Student: How does a helical binder grip a site where exposed strands, carrying aromatic and small aliphatic side chains, lie beside a highly charged helix? It has to cover nonpolar surface without leaving polar groups stranded. The target is hexulose-6-phosphate synthase from Betaproteobacteria, possibly just one domain of it, and the binder is a 93-residue minibinder.

Target: MSKRQKRLERFLAIPKDFRWDELVTVMEDLGFDLDQSGGGSHGHFVLRTDPDKVIATYRPHPNGIMYSVQIKETVKKLKELGVLK

Starting binder: DKEKEKALKLLKKALKKKRKKFNKLIEKYRKGSPREKFKIKYEFMFHIQEAINEVNEKYKLSEEFLEDFFEFLRDFEKNPDKYVKLLEKWINQ

The predicted pose of the binder on its target:
């Protein structure tokens, strides 16, 4: 099993210790870029092949550990956008 | 529910601190083309998310409150004109 596949499987398991940096890597694997160009600390994920497909989420303070609700919402959005089945 | 009411008060306070930023974004949004409005909507959402982070540094937010918050963000994403109008009225009172 590839490193990319292992990261995706971990993400989909909705782990309680999933870090922001892990999310960024998973989203890049899925074809998104993190766009921080909106002045200041602006950040959201934009699909490289369709800039109208956006996932807006954020790095939780202070430690960058994602809430389970955030991961669940991100999975839901990925399915709605047709990136995941 | 007392926890939900307190979390909401703290979030509203954190949003009020961003009054100048939001007024600037409202002005840009109104003048913007449809493409510019699309992009500026995500700037609004980012600053709203920064506000929830500020609250979370001081107060542990329940999963139930966070579910409601994400439901609000989904509605904002779908209906930005509505919420930009509401934000303008509220922030400038």
């Amino acid at each position: 099993m590839s490193k990319r596949q292992k990261r995706l499987e971990r993400f989909l398991a909705i782990p309680k210790d999933f870090r922001w940096d892990e999310l960024v890597t998973v989203m890049e694997d899925l074809g998104f870029d993190l766009d921080q160009s909106g002045g200041g600390s602006h950040g959201h994920f934009v699909l490289r092949t369709d800039p109208d497909k956006v996932i807006a989420t954020y790095r939780p303070h202070p430690n960058g550990i994602m809430y389970s609700v955030q991961i669940k919402e991100t999975v839901k959005k990925l399915k709605e956008l047709g990136v995941l089945k | 529910d007392k926890e939900k009411e307190k979390a909401l008060k703290l979030l509203k306070k954190a949003l009020k601190k961003k009054r100048k930023k939001f007024n600037k974004l409202i002005e840009k949004y109104r003048k913007g083309s449809p493409r510019e409005k699309f992009k500026i909507k995500y700037e609004f959402m980012f600053h709203i998310q920064e506000a929830i982070n500020e609250v979370n540094e001081k107060y542990k937010l329940s999963e139930e409150f966070l579910e409601d918050f994400f439901e609000f963000l989904r509605d904002f994403e779908k209906n930005p004109d509505k919420y930009v109008k509401l934000l303008e009225k509220w922030i400038n009172q």

Tutor: The structures and binding effects here are all model predictions, so experiments might show otherwise. The binder's second helix lies along the target's strands and loops, and its third reaches the charged helix. Each mutant is compared with the template, the best design so far.

Student: What does p.Phe38Val + p.Ile52Val + p.Leu66Ile do to the starting binder?

Tutor: It is a large predicted loss. Binder Phe38 rests against target Asp52 and Val54, which valine no longer reaches. Binder Val52 only grazes target Tyr58, where isoleucine packed, while Ile66 keeps target Tyr67 and adds Val69. The smaller side chains probably leave too much surface uncovered.

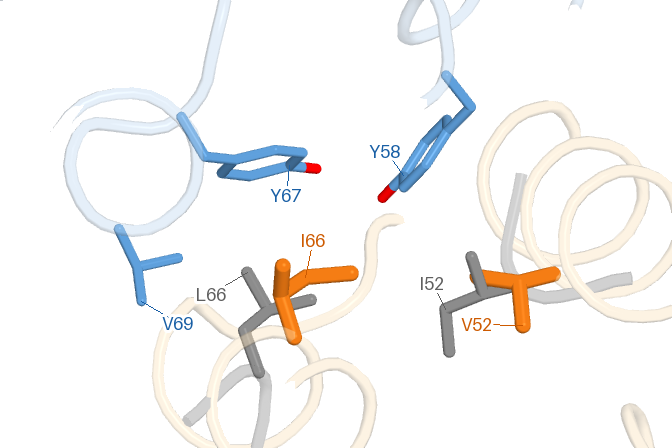
Binder p.Leu66Ile and p.Ile52Val near target Tyr58, Tyr67 and Val69, with old side chains gray, new ones orange and target residues blue. These views use one predicted model apiece and draw its polar contacts as dashes; only those that persist from model to model count as bonds in the text.

Student: And p.Arg35Glu + p.Glu57Phe + p.Glu67Leu?

Tutor: That ranks far lower. Reversing the charge at binder position 35 removes a salt bridge to target Asp52. Binder Phe57 trades a hydrogen bond with target His61 for packing against Pro62, and binder Leu67 loses target Val69. Any of these could contribute.

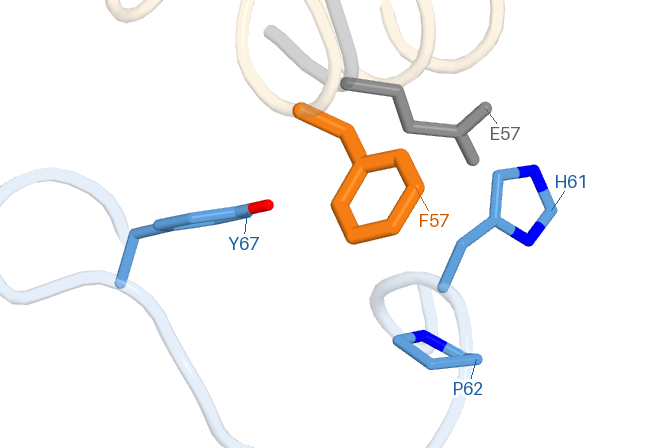
Binder p.Glu57Phe near target His61, Pro62 and Tyr67, with the old binder laid onto the new pose.

Student: How about p.Glu43Arg + p.Met45Gly?

Tutor: It comes out behind in the prediction. Binder Arg43 loses the glutamate's contact with target Gly38, and Gly45 gives up a faint touch on target Ala56. Neighboring contacts shift both ways. Glycine may also loosen the helix.

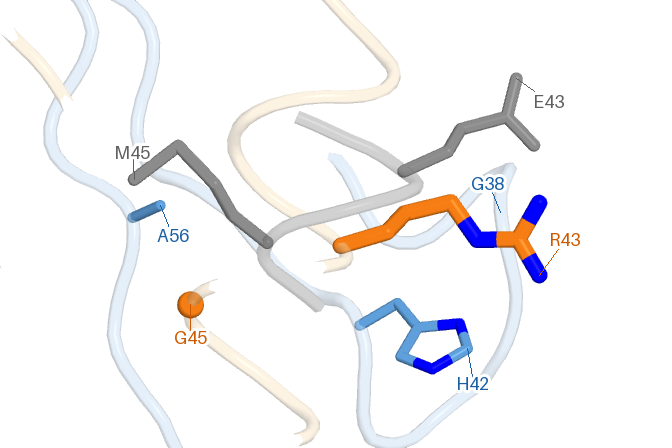
Binder p.Glu43Arg and p.Met45Gly near target Gly38, His42 and Ala56.

Student: What of p.Glu43Pro + p.Glu63Asp + p.Leu66Gln?

Tutor: The calculation disfavors it. Binder Pro43 loses target Gly38, and binder Phe38 slips off target Val54, perhaps because proline distorts their shared helix. Binder Gln66 still meets target Tyr67, though with a more polar side chain, and position 63 has no lasting contact either way.

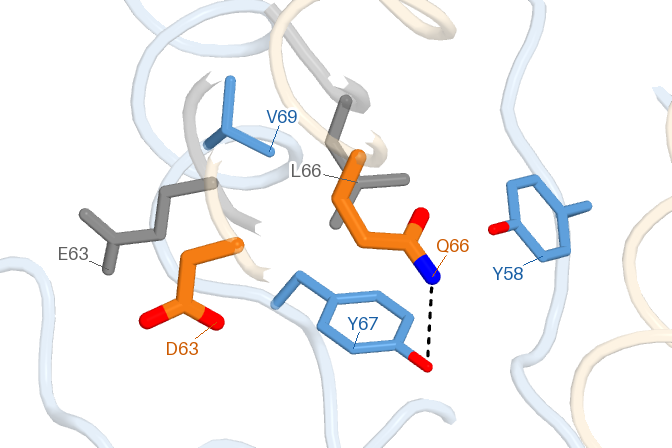
Binder p.Leu66Gln and p.Glu63Asp near target Tyr58, Tyr67 and Val69.

Student: And p.His47Phe + p.Gln49Met + p.Phe69Lys?

Tutor: This ranks higher and becomes the template. Binder Met49 keeps glutamine's contacts with target Thr57 and Tyr58 and adds Ala56; a flexible, nonpolar chain plausibly suits that strand. Binder Met45 now packs against Ala56, and Phe46 and Glu50 against Tyr58, although Ile52 and Asn53 lose some contacts. Binder Phe47 and Lys69 have no persistent target partner, but the credit belongs to the three mutations together.

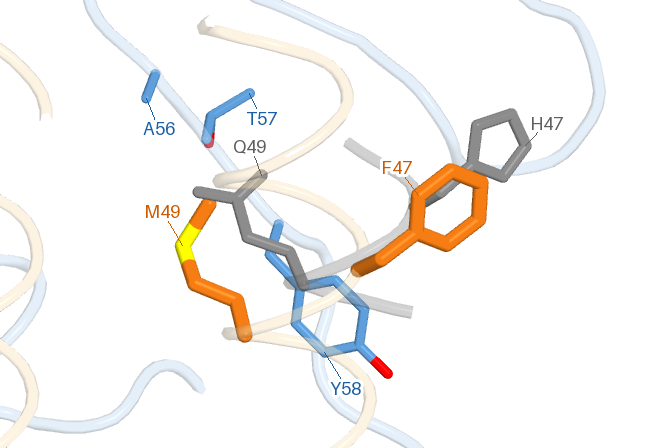
Binder p.Gln49Met and p.His47Phe near target Ala56, Thr57 and Tyr58.

Student: On that template, what about p.Phe22His + p.Phe46Ser + p.Asn56Lys?

Tutor: It falls far behind in the prediction. Binder Ser46 gives up the ring's packing on target Ser41 and Tyr58, but keeps His42 and hydrogen-bonds to the backbone of Gly43 and Thr57. Binder Lys56 loses asparagine's hydrogen bond to target Tyr67. Position 22 is off the interface, where histidine might disturb the binder's fold. The causes can't be separated.

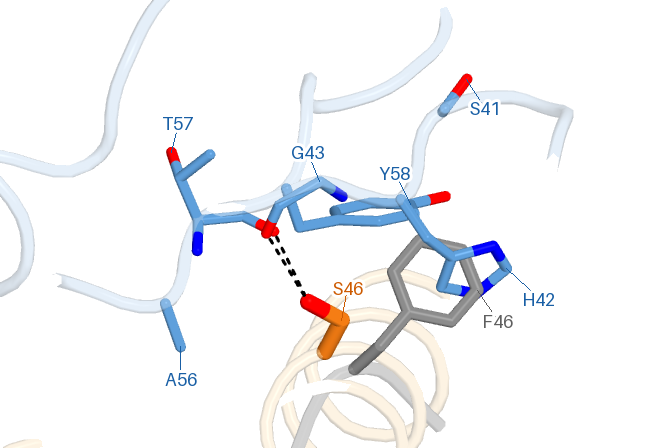
Binder p.Phe46Ser near target Ser41, His42, Gly43, Thr57 and Tyr58.

Student: What happens with p.Tyr42Trp + p.Phe46Tyr?

Tutor: A predicted loss. Binder Trp42 covers target Val54 and Ala56 as tyrosine did. Binder Tyr46 hydrogen-bonds to target His44 and the Gly43 backbone but leaves Ser41 and Tyr58. Binder Phe38 and Met45 lose their packing, suggesting that the bulkier rings unseat this stretch of helix.

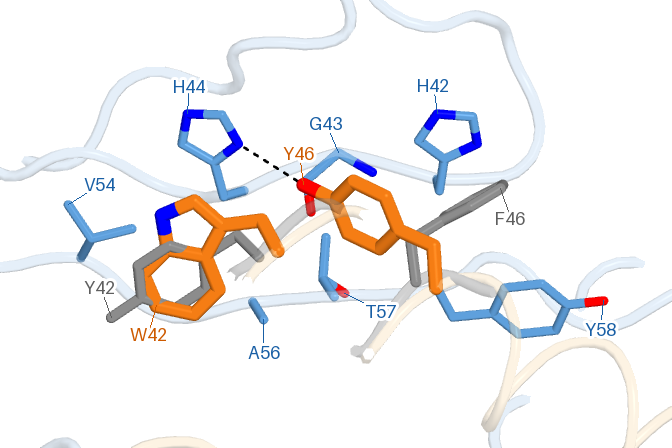
Binder p.Phe46Tyr and p.Tyr42Trp near target His42, Gly43, His44, Val54 and Ala56.

Student: And p.Arg74Lys + p.Glu77Asp, which keeps both charges?

Tutor: It is strongly disfavored by the calculation. Binder Arg74 forms a salt bridge with target Glu73, and binder Glu77 with target Lys77; the replacements hardly reach those partners. Binder Glu71 also ends up near the like-charged target Glu73, and some strand packing goes. Reach and geometry seem to matter as well as charge.

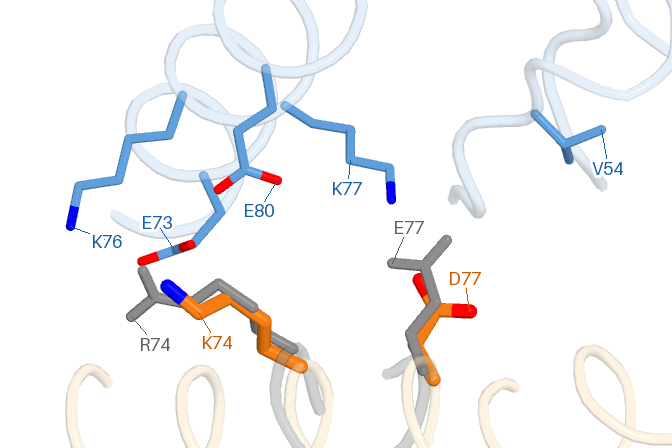
Binder p.Arg74Lys and p.Glu77Asp near target Glu73, Lys76 and Lys77.

Student: How does p.Glu43Leu + p.Phe46Val fare?

Tutor: It ranks much lower. Binder Leu43 only brushes target Gly38. Binder Val46 keeps target His42 but loses Ser41 and Tyr58, and its side chain offers no hydrogen bond in exchange. Further along, binder Asn53 loses target Pro60 and the His61 backbone, and binder Leu66 loses target Tyr67.

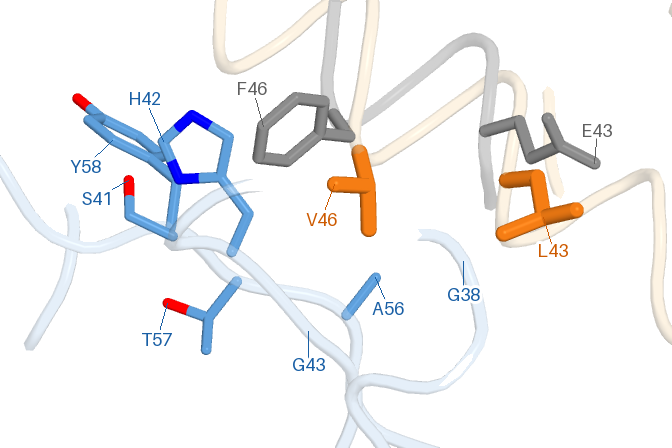
Binder p.Phe46Val and p.Glu43Leu near target Gly38, Ser41, His42 and Tyr58.

Student: What about p.Glu57Trp + p.Glu67Phe + p.Glu77Trp?

Tutor: A large predicted loss, with no reliable placement of the binder. In the template these glutamates meet target His61, Val69 and Lys77, respectively. Aromatic rings cannot keep the Lys77 salt bridge and may crowd the interface, but their own contacts can't be read.

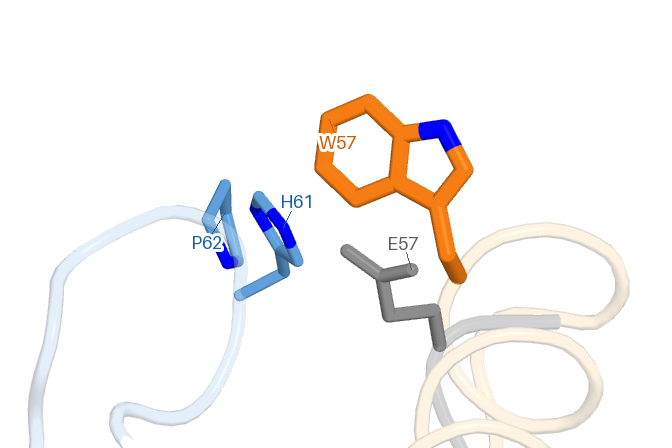
Binder p.Glu57Trp near target His61 and Pro62.

Student: And p.Ile52Arg + p.Leu66Ile + p.Lys78Tyr?

Tutor: It comes out far behind in the prediction, and its pose is also uncertain. In the template, binder Ile52 skims target Tyr67, Leu66 packs against it, and binder Lys78 pairs with target Glu80. Losing that pair or putting charge at a nonpolar position could hurt, but no dependable new contacts show which.

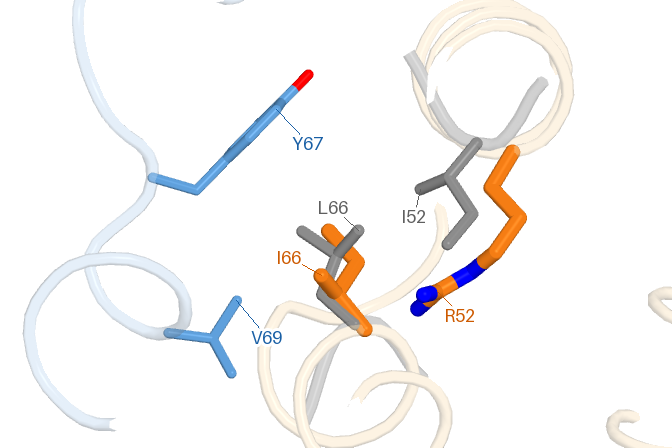
Binder p.Leu66Ile and p.Ile52Arg near target Tyr67 and Val69.

Student: What does p.Glu43Leu + p.Met49Leu + p.Asn53His give?

Tutor: It ranks lower. Binder Leu43 packs against target His42, but Leu49 misses target Ala56, which the longer methionine reaches. Binder His53 keeps hydrogen bonds to target Tyr67 and the His61 backbone, yet drops the one to Tyr58. Binder Glu57 also leaves His61. These small losses may add up.

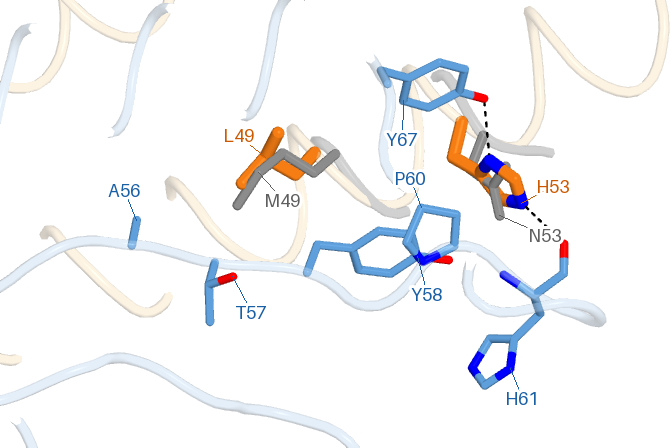
Binder p.Asn53His and p.Met49Leu near target Ala56, Tyr58, His61 and Tyr67.

Student: And p.Phe46Gln + p.Glu57Met?

Tutor: The calculation disfavors the pair. Binder Gln46 hydrogen-bonds to target His44 and the Gly43 backbone while leaving Ser41 and Tyr58, much as tyrosine did. Binder Met57 keeps the contact with target His61. Extra hydrogen bonds evidently don't guarantee a predicted gain.

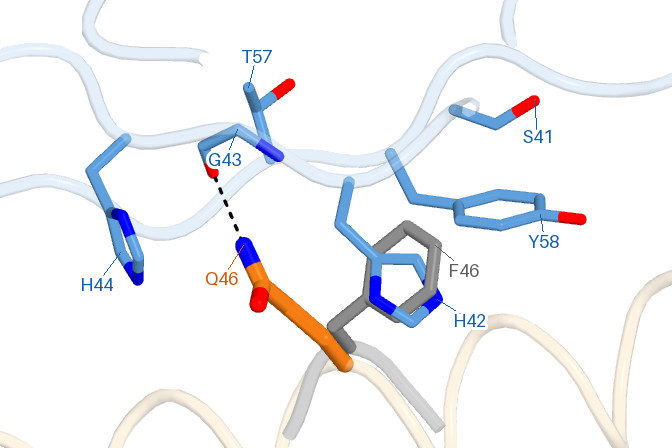
Binder p.Phe46Gln near target Ser41, His42, Gly43, His44 and Tyr58.

Student: How about p.Tyr42Val + p.Phe46Thr + p.Asn53Tyr?

Tutor: It ranks far lower. Binder Val42 still touches target Val54 and Ala56 and adds His44. Binder Thr46 meets target His42 and Ala56, with no backbone hydrogen bond. Binder Tyr53 moves from target Pro60 and His61 toward Gln70, lying against Tyr58 and Tyr67 too. The contacts don't explain so large a drop, though replacing two rings with beta-branched residues may weaken the helix and thin its packing.

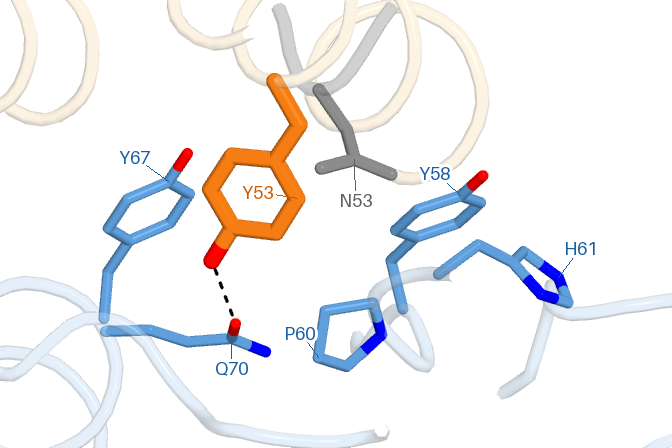
Binder p.Asn53Tyr near target Tyr58, Pro60, His61, Tyr67 and Gln70.

Student: And p.Phe46Ser + p.Asn53Phe?

Tutor: A predicted gain, and this becomes the template. Binder Ser46 again hydrogen-bonds to the backbone of target Gly43 and Thr57. Binder Phe53 exchanges asparagine's hydrogen bonds for packing against target Tyr58, Tyr67 and Gln70, a natural setting for a ring. Binder Glu50 gains a hydrogen bond to target His42 and Met49 reaches Gln70, while Asn56 and Glu57 lose contacts. Ser46 also appeared in a mutant that ranked far lower, so the accompanying mutations matter, and neither change earns the credit alone.

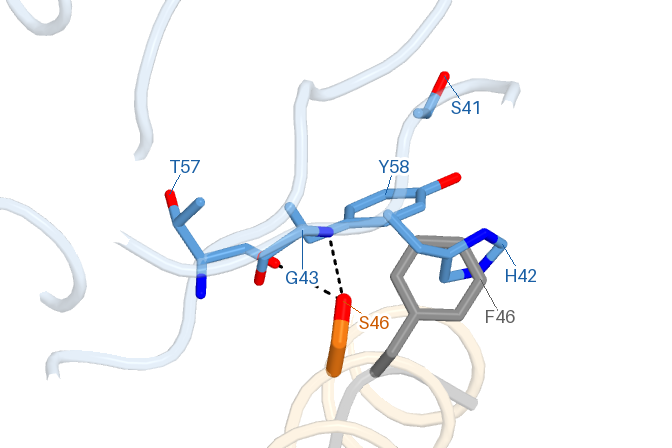
Binder p.Phe46Ser near target Ser41, His42, Gly43, Thr57 and Tyr58.

Student: What does p.Lys17Glu + p.Ile91Val do to that template?

Tutor: The prediction is essentially unchanged, so the template stays. These positions, in the binder's first and fourth helices, hold no lasting target contact before or after.

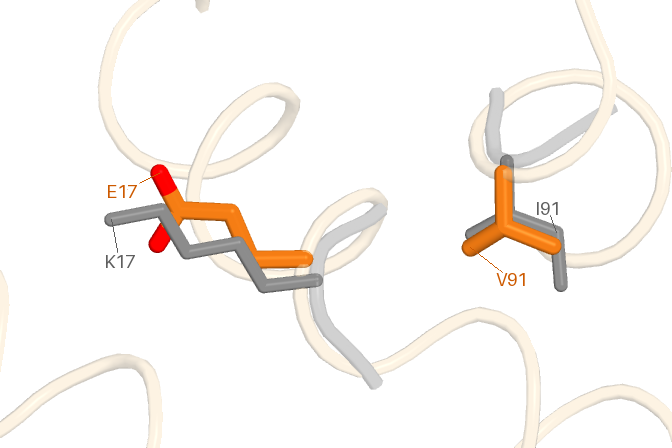
Binder p.Lys17Glu and p.Ile91Val, with no target residue close enough to be drawn.

Student: And p.Arg30Lys + p.Glu36Gln + p.Val55Ala?

Tutor: It comes out behind in the prediction. None of these positions engages the target, yet binder Met49 and Phe70 lose target Gln70, and binder Glu50 loses its hydrogen bond to target Tyr58, while binder Phe53 gains target Val69. The effect looks indirect, perhaps through the packing of the binder's helices.

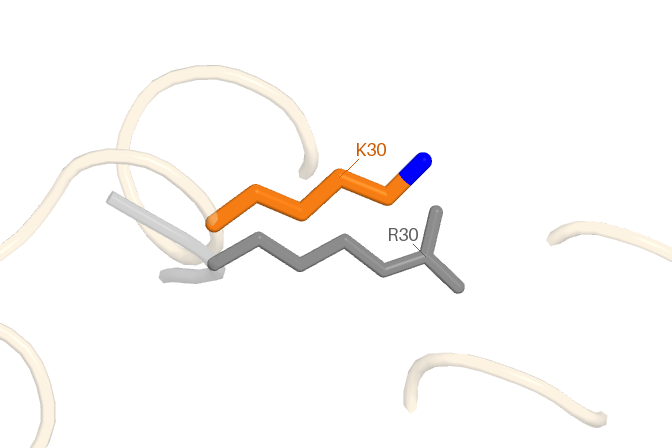
Binder p.Arg30Lys, with no target residue close enough to be drawn.

Student: Which design is best overall?

Tutor: The one carrying p.Phe46Ser + p.His47Phe + p.Gln49Met + p.Asn53Phe + p.Phe69Lys. It ranks far higher than the start, with a confidently predicted interface.

Final binder: DKEKEKALKLLKKALKKKRKKFNKLIEKYRKGSPREKFKIKYEFMSFIMEAIFEVNEKYKLSEEFLEDKFEFLRDFEKNPDKYVKLLEKWINQ

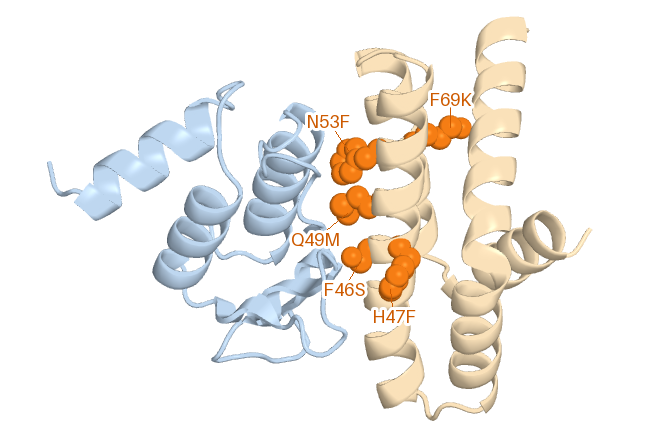
The final complex, with the target pale blue, the binder pale orange and side chains that differ from the start as orange spheres.

Student: So what does this target want from a binder?

Tutor: The predictions favor a mostly nonpolar face with well-placed polar anchors. Binder Phe38, Tyr42, Met45 and Met49 cover the target strand from Val54 to Tyr58. Binder Phe53 lies against target Tyr58 and Tyr67, and binder Leu66 and Phe70 extend that cover over target Val69 and Gln70. Alongside Phe53, a small hydroxyl at binder position 46 bonds to the target backbone, with binder Phe47 and Glu50 beside target His42 and binder Glu57 bonded to target Tyr67.

At the edges, they favor long, complementary charges: binder Arg35 for target Asp52, binder Glu63 and Glu67 for target Lys72, binder Arg74 for target Glu73, and binder Glu77 for target Lys77.

They disfavor mutants that shorten or reverse those charges, swap the glutamates for bulky rings, put valine or threonine in place of the second helix's aromatics, or insert glycine or proline there. Every mutant combines mutations, so each of these preferences is an inference.